The target was a carboxypeptidase-like regulatory domain-containing protein.

Target sequence: MKPLPAYQWLIAVPALIFSTSEIYPGKPAEISGQIIHNETGQRIENAYIYIVSGEEEGLSDKNGRFTITTWQQLPVTLVIEHPRYKKKQVRTTNASEKQLIKLEPKNQ

Starting minibinder: MNKEEFDKRQKVKKLAKALAEGKGSEEDKQEVINFFKEELKKRGISRENVEETLKFLFKFLGSPDNAIFILRLLMEDLASQ

Here is the predicted structure of the unmutated complex.
Amino acid sequence: MKPLPAYQWLIAVPALIFSTSEIYPGKPAEISGQIIHNETGQRIENAYIYIVSGEEEGLSDKNGRFTITTWQQLPVTLVIEHPRYKKKQVRTTNASEKQLIKLEPKNQ
Amino acid sequence: MNKEEFDKRQKVKKLAKALAEGKGSEEDKQEVINFFKEELKKRGISRENVEETLKFLFKFLGSPDNAIFILRLLMEDLASQ
Repeated sequence: MKPLPAYQWLIAVPALIFSTSEIYPGKPAEISGQIIHNETGQRIENAYIYIVSGEEEGLSDKNGRFTITTWQQLPVTLVIEHPRYKKKQVRTTNASEKQLIKLEPKNQ
Repeated sequence: MNKEEFDKRQKVKKLAKALAEGKGSEEDKQEVINFFKEELKKRGISRENVEETLKFLFKFLGSPDNAIFILRLLMEDLASQ
């Protein structure tokens, strides 16, 4: 019941492998870190971190920790959003270095 | 950020990984296929454009093996129509 002939995959699969090698080397970079309050050091849970929203994204856990995977060449800009904190952007030049991100409350 | 949409994306990433490992049900498979058909449509990516579809899947899934596996499912679904 599958109309797709097997030899179509024999042709398509090698082309896909070559394309991924040229466009996206080896494996993606993993960017990780921790989100904390800028004055108290309190860990911030549920901060939304992204490079491309809906794709390269993450959410901080109870300890304020996050991990994002990206195929883009560094540097990339991380955007951090949380309902109670001012939006922040952090330029990341080195994925092997854990990011310590300090957020300022929206307090008015 | 829409939390429900974020959670749905995370669920699909887990399902895609499970399916690539030979786990999951046919219903899980169809759910993942339907999700990606809609996501590609939202982003203006034609499934027939193999290169553009694969680039998206790499970014979304973060795993070349999972991305290639899901690409196979999408192409088989396209061919079955």

All structures and binding outcomes here were computed, not measured.

Round 1 made K55E and S80P. Binder Lys55, in helix 3, lay against target Ile23 and Tyr24, while Ser80 had no lasting contact. In a word, the prediction was neutral, and the starting sequence remained the working design. Glu55 lost the contacts and Pro80 grazed target Pro3, suggesting that the lysine's packing was dispensable in this pose.

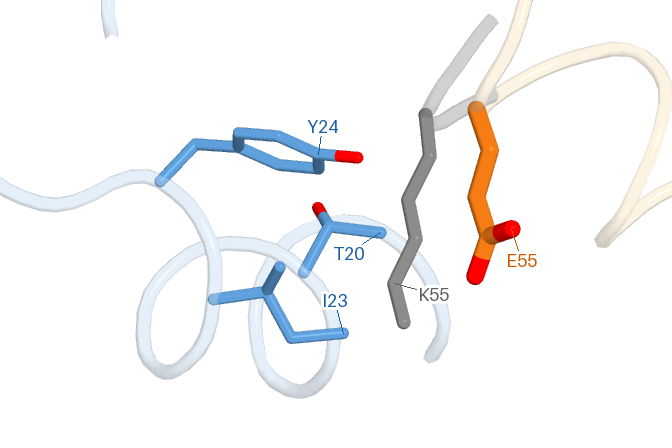
K55E beside target Thr20, Ile23 and Tyr24, with the old side chain gray, the new one orange and target residues blue. The close-ups each come from a single predicted structure, whose polar contacts are dashed; the discussion ignores those that don't recur across predictions.

Round 2 paired F6K with K55A. Binder Phe6, in helix 1, rested on target Tyr48, Glu57, Gly58 and Leu59, and Lys55 on target Ile23 and Tyr24. Predicted affinity fell far below the working design's, and the pair was dropped. No reliable pose emerged. Since position 55 had tolerated a change, replacing a well-packed ring with a charge was the likelier cause.

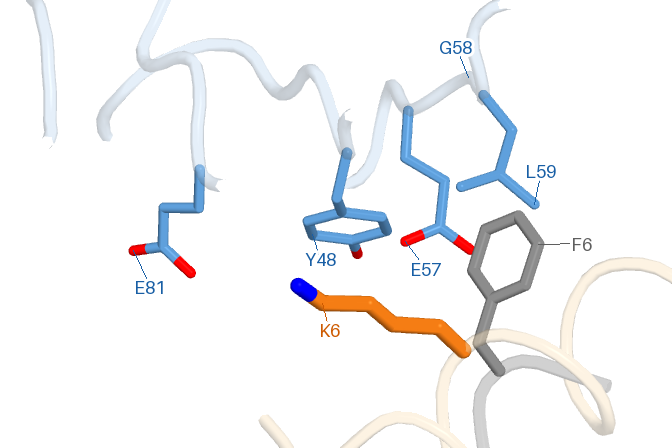
F6K with target Tyr48, Glu57, Gly58 and Leu59.

Round 3 combined K13A, K55E and F58Y. Binder Lys13 brushed target Glu55 and Glu57, and Lys55 met target Ile23 and Tyr24. Binder Phe58 covered target Thr20 and Tyr24, with a backbone hydrogen bond to Trp71. With these edits, the binder was predicted to bind far worse, so none was kept. The pose was uncertain; an awkwardly placed hydroxyl or the loss of positive charge near target glutamates could have contributed.

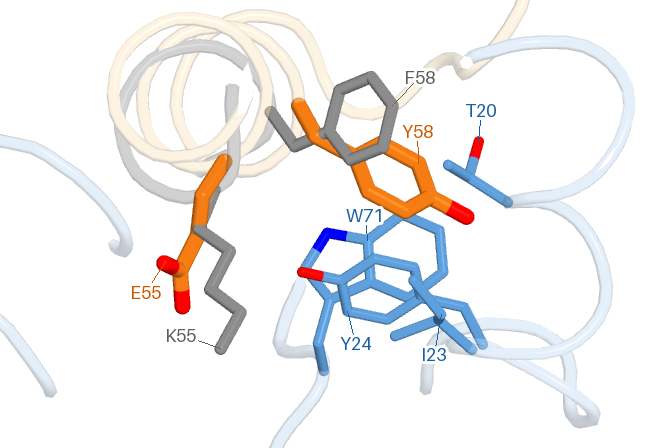
F58Y and K55E with target Thr20, Ile23, Tyr24 and Trp71.

Round 4 tried K3P, E51L and F60Y. Binder Lys3 grazed target Leu59, Glu51 leaned on target Ile23, and Phe60 skimmed target Gly54. The set was expected to weaken the complex greatly and was discarded. Without a dependable pose, contacts could not explain this, though proline may have disturbed helix 1.

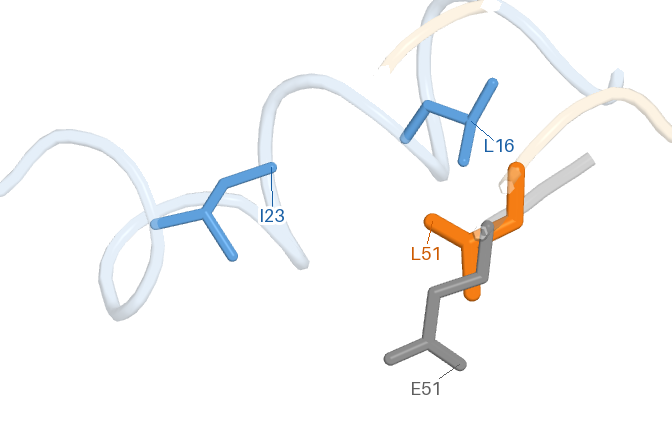
E51L near target Leu16 and Ile23.

Round 5 introduced E51K, K59R and E76A. Binder Glu51 touched target Ile23, Lys59 only brushed target Tyr24, Glu55, Glu56 and Trp71, and Glu76 had no stable partner. The predicted outcome was a large gain of affinity, and this became the working design.

Binder Arg59 packed against target Tyr24 and Glu55, hydrogen-bonding to the first and forming a salt bridge with the second. Lys51 stayed on target Ile23, and Ala76 made no steady contact. As the pose shifted, binder Lys3 settled on target Leu59, Lys55 gained a backbone hydrogen bond with target Tyr24, and Leu54 left target Leu16. Arginine's broad charged group plausibly suited this aromatic and acidic patch, although removing the binder glutamates may also have helped.

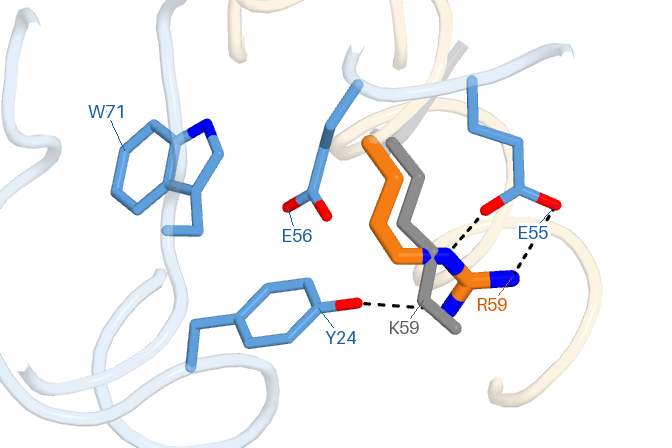
K59R with target Tyr24, Glu55, Glu56 and Trp71.

Round 6 made M1L and K29A. Binder Met1 lay on target Tyr48, while Lys29, in helix 2, had no regular contact. When the pair was modeled, the complex was stabilized, and both edits were carried forward. In a shifted pose, Leu1 kept target Tyr48 and Ala29 met target Tyr7. A small nonpolar side chain perhaps let helix 2 approach that ring.

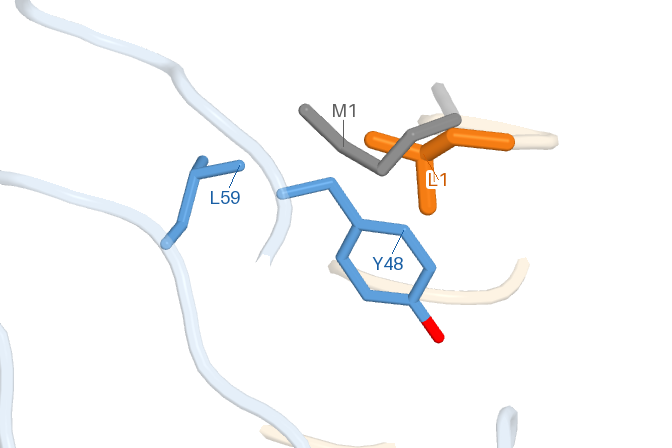
M1L with target Tyr48 and Leu59.

Round 7 tested F6Q, S25N and A76V. Binder Phe6 spanned target Tyr48, Glu57, Gly58 and Leu59, Ser25 grazed target Tyr7, and Ala76 by now touched target Leu10. The forecast was much worse, and the working design stood. The pose moved, Gln6 retained only target Tyr48, and Asn25 and Val76 lost contact. New contacts from binder Leu1 and Arg9 did not compensate. As in round 2, losing the ring at position 6 was a likely cause.

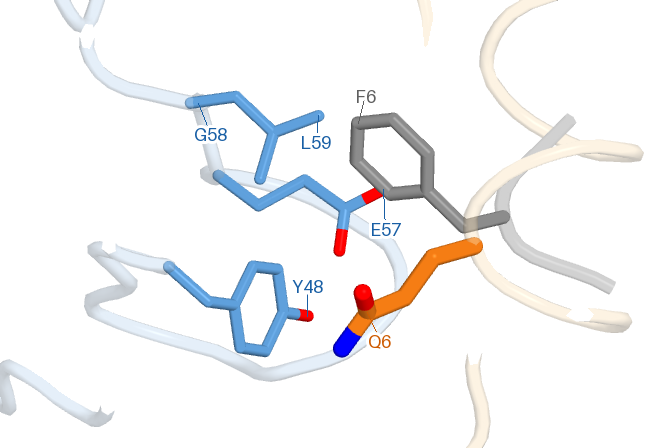
F6Q with target Tyr48, Glu57, Gly58 and Leu59.

Round 8 brought V50A and F58M, both in helix 3. Binder Val50 touched target Phe18, and Phe58 sat among target Thr20, Ile23, Tyr24 and Trp71. Computed affinity improved, making this the working design. Both replacements kept their contacts, including the backbone hydrogen bond with target Trp71. Binder Ile68 gained target Thr20, while Lys55 lost its hydrogen bond with target Tyr24. Flexible methionine or smaller alanine may have allowed a closer fit.

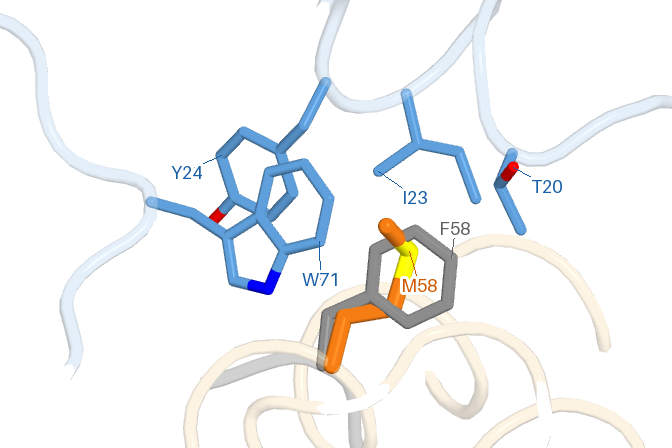
F58M among target Thr20, Ile23, Tyr24 and Trp71.

Round 9 applied L1M and R59K. Binder Leu1 rested on target Tyr48, and Arg59 packed on target Tyr24 while pairing with Glu55. This variant was predicted to bind worse and was set aside. Met1 and Lys59 kept the same partners, so contacts alone did not explain the decline. Lysine may have covered the ring and engaged the carboxylate less well than arginine.

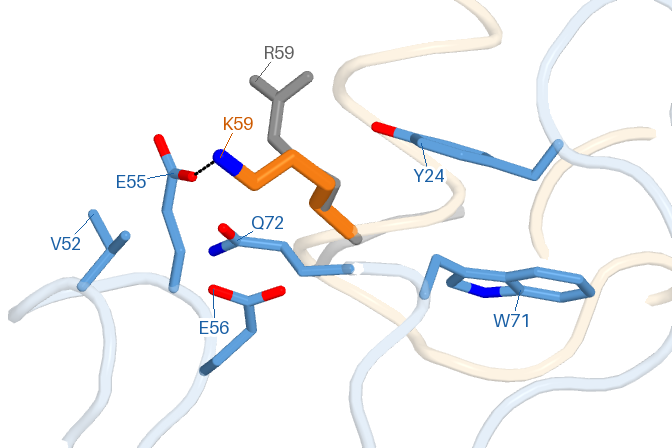
R59K with target Tyr24, Glu55 and their neighbors.

Round 10 made L19I, I68F and L73S. Binder Leu19 touched target Tyr7; in helix 4, Ile68 touched target Thr20, and Leu73 target Tyr7 and Ile11. The edits were expected to weaken the complex and were not retained. Phe68 held its contact, but Ile19 and Ser73 lost theirs. Binder Phe69 also left target Ile11, and Ala76 left target Leu10. Reduced nonpolar cover over this target helix probably accounted for the loss.

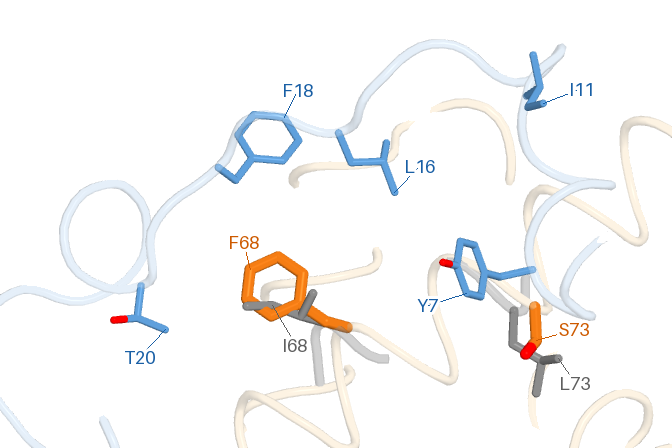
I68F and L73S with target Tyr7, Ile11 and Thr20.

Round 11 combined L1M, E48S and G62A. Binder Leu1 met target Tyr48, Glu48 had no fixed partner, and the loop residue Gly62 made a backbone hydrogen bond with target Trp71. The prediction was essentially no change in affinity, so the working design stayed. Met1 kept its contact and Ser48 made none. Ala62 preserved the bond and reached target Thr69, while binder Arg72 gained target Val13. The apparent tolerance of L1M pointed toward R59K as the problem in round 9.

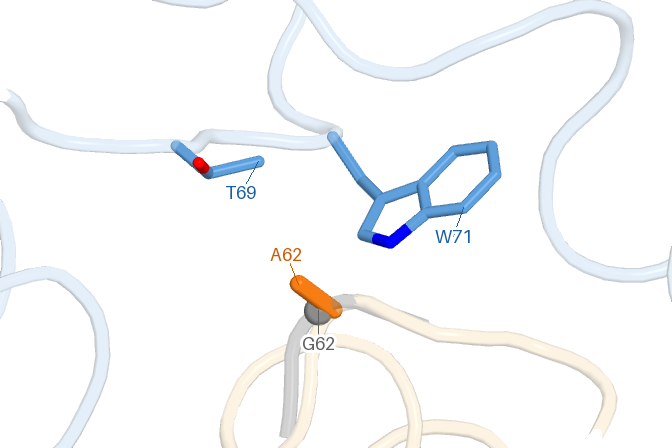
G62A beside target Thr69 and Trp71.

Round 12 paired Q10L with F60E. Binder Gln10 lightly touched target Glu57, and Phe60 skimmed target Gly54 and Glu55. In the model, the complex was destabilized, and the pair was dropped. Leu10 lost contact, while Glu60 stayed at the same fringe. A carboxylate near target Glu55 may have been repelled, or the binder's own core may have needed the phenylalanine.

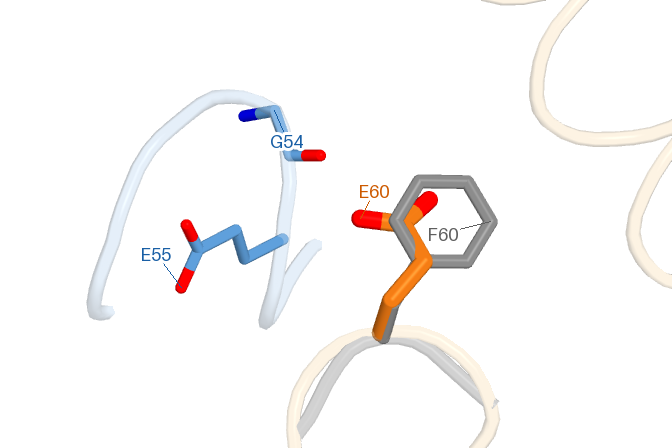
F60E near target Gly54 and Glu55.

Round 13 tried K23V, E26L and K51F. Binder Lys23 brushed target Tyr7, Glu26 hydrogen-bonded to the backbone of target Ala6, and Lys51 lay across target Phe18 and Ile23. The computed verdict was far worse, and nothing was kept. No trustworthy pose was found, leaving the cause open. Leucine could not supply the side-chain hydrogen bond, and phenylalanine may have fitted poorly.

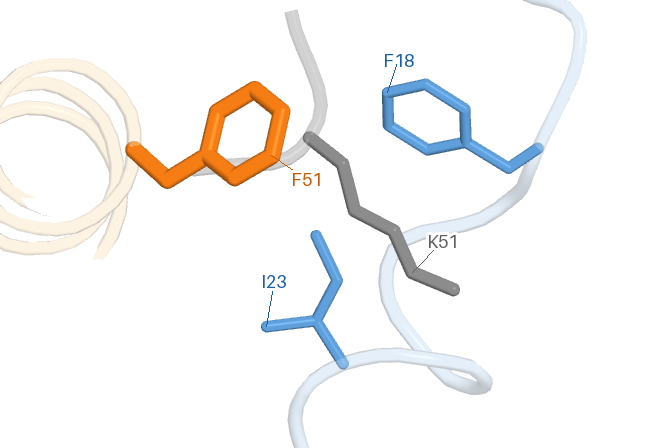
K51F, overlaid on the earlier design's pose, with target Phe18 and Ile23.

Round 14 made G24Q, M58F and R72M. Binder Gly24 grazed target Pro5, Met58 nestled among target Thr20, Ile23, Tyr24 and Trp71, and Arg72 lay on target Ile11. Predicted affinity declined sharply, leaving the working design in place.

The pose shifted, with Gln24 brushing target Leu4 and Met72 moving to target Trp9. Phe58 lost target Thr20 and the backbone bond with Trp71, and binder Ala29, Ile68 and Ala76 lost their packing. Phenylalanine had made that bond in earlier designs, so the other edits may well have contributed.

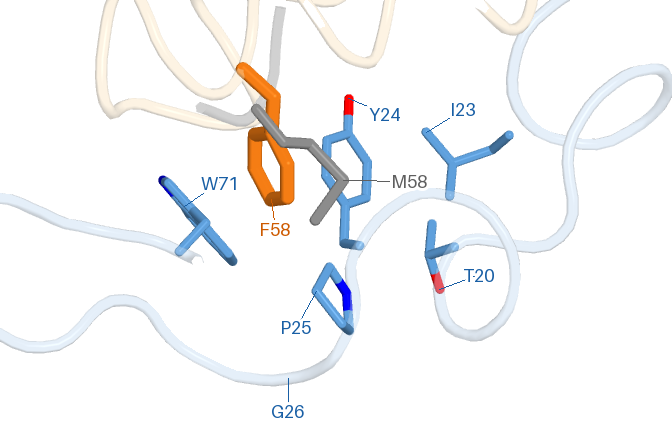
M58F with target Thr20, Ile23, Tyr24 and Trp71.

Round 15 tested R43Y and L54I. Binder Arg43, in helix 2, formed a salt bridge with target Glu55, and Leu54 packed against target Phe18 and Ile23. The binder was predicted to bind much more weakly, and both edits were discarded. Tyr43 made no lasting contact, and Ile54 only grazed target Ile23. The shifted pose gave binder Gln10 and Lys13 hydrogen bonds but cost contacts with target Tyr7, Tyr24 and Trp71. Both the missing charge and isoleucine's different branching were plausible causes.

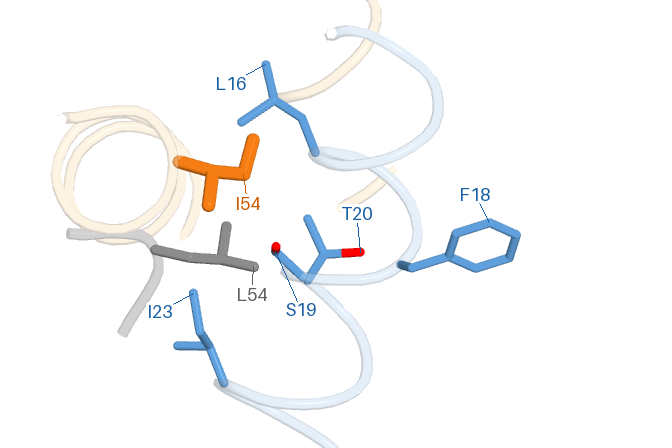
L54I with target Phe18, Thr20 and Ile23.

Round 16 introduced A29I, L54F and A76W. Binder Ala29 touched target Tyr7, Leu54 target Phe18 and Ile23, and Ala76 target Leu10. The set was expected to leave the complex about as stable, and was not adopted. Each side chain reached further: Ile29 to target Leu4, Phe54 to target Thr20 and Tyr24, and Trp76 to target Ala6. Despite other gains nearby, binder Met58 lost target Thr20, Ile23 and its bond with Trp71. The added bulk seemed to trade one contact for another.

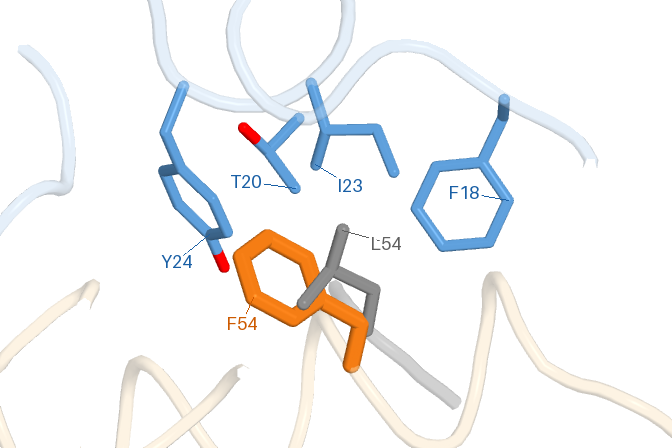
L54F with target Phe18, Thr20, Ile23 and Tyr24.

Round 17 paired A29R with R59W. Binder Ala29 sat on target Tyr7, and Arg59 engaged target Tyr24 and Glu55. The predicted result was a large loss of affinity, and the pair was dropped. Arg29 lost contact. Trp59 hydrogen-bonded to target Tyr24 and spread over Val52, Glu56, Trp71 and Gln72, but gave up the salt bridge. Binder Arg43, Met58 and Gly62 also lost contacts. Broader packing apparently could not offset these losses.

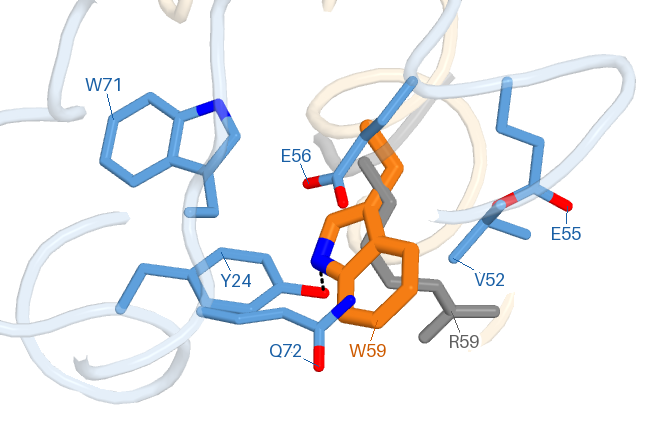
R59W with target Tyr24, Glu55, Glu56 and Trp71.

Round 18 made E26D and F56Y. Binder Glu26 hydrogen-bonded to the backbone of target Ala6, and Phe56 lay against target Glu55. When modeled, the complex was largely unaffected, and the working design remained. Asp26 bonded to the backbone of target Tyr7 instead, and Tyr56 kept its partner. These conservative edits appeared to preserve each role.

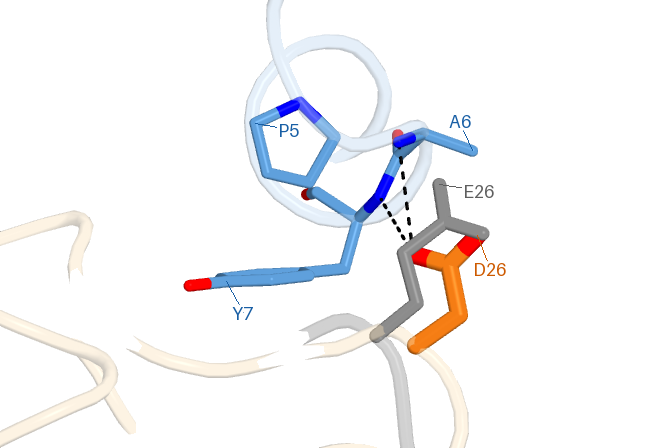
E26D with target Pro5, Ala6 and Tyr7.

Round 19 combined K51E, R59K and F69Y. Binder Lys51 touched target Phe18 and Ile23, Arg59 target Tyr24 and Glu55, and Phe69 target Tyr7 and Ile11. Summed up, the prediction was worse, and the edits were left out. Glu51 and Lys59 kept their partners, but Tyr69 moved to target Leu10, and binder Ala29, Arg43 and Ala76 lost packing. The added hydroxyl may have suited this nonpolar patch poorly, and R59K again accompanied a decline.

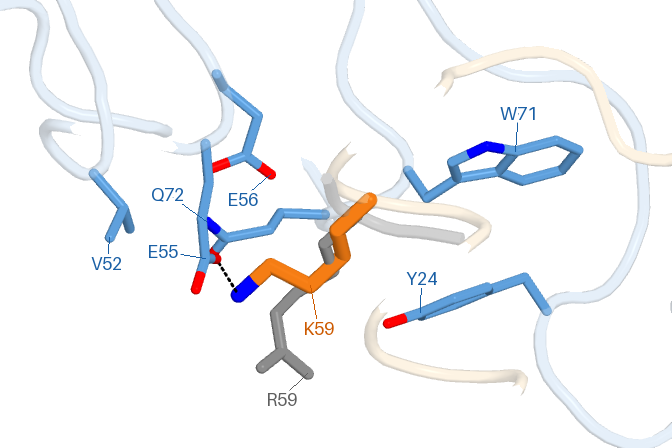
R59K with target Tyr24, Glu55 and surrounding residues.

The best design overall came from round 8 and carried M1L, K29A, V50A, E51K, F58M, K59R and E76A. It had a confidently modeled interface and was predicted to bind far better than the start.

Final sequence: LNKEEFDKRQKVKKLAKALAEGKGSEEDAQEVINFFKEELKKRGISRENAKETLKFLMRFLGSPDNAIFILRLLMADLASQ

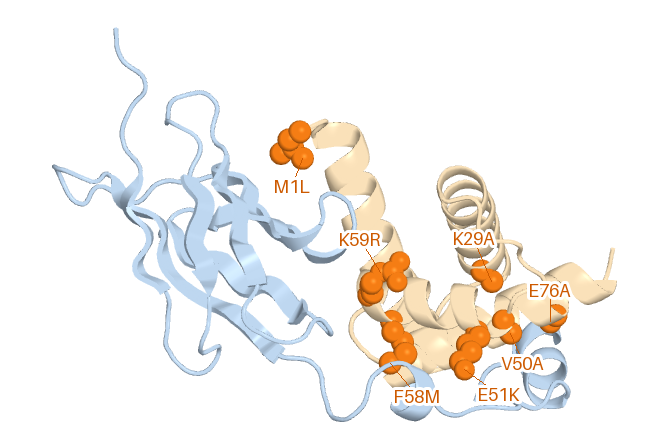
The final complex, with the target pale blue, the binder pale orange and side chains differing from the start as orange spheres.

The predictions favored a binder with an aromatic ring at position 6, over target Tyr48, Gly58 and Leu59, and positive charge facing the target's acidic strand. Binder Arg9 paired with target Glu57, and Arg43 and Arg59 with target Glu55. Along helix 3, they favored Ala50, Lys51, Leu54 and flexible Met58 against target Phe18, Thr20, Ile23 and Tyr24, with backbone hydrogen bonds from positions 58 and 62 to target Trp71. Target Tyr7, Leu10 and Ile11 were best covered by nonpolar binder residues at 19, 29, 69, 73 and 76, with glutamate or aspartate at 26 bonding to the nearby target backbone.

Most edits were tested together, so individual preferences remained inferences. The predictions argued against polar replacements at binder positions 6, 69 and 73, long charged side chains at 29, acid at 60, and replacing Arg43 or Arg59. Extra bulk brought no predicted benefit where it displaced existing contacts.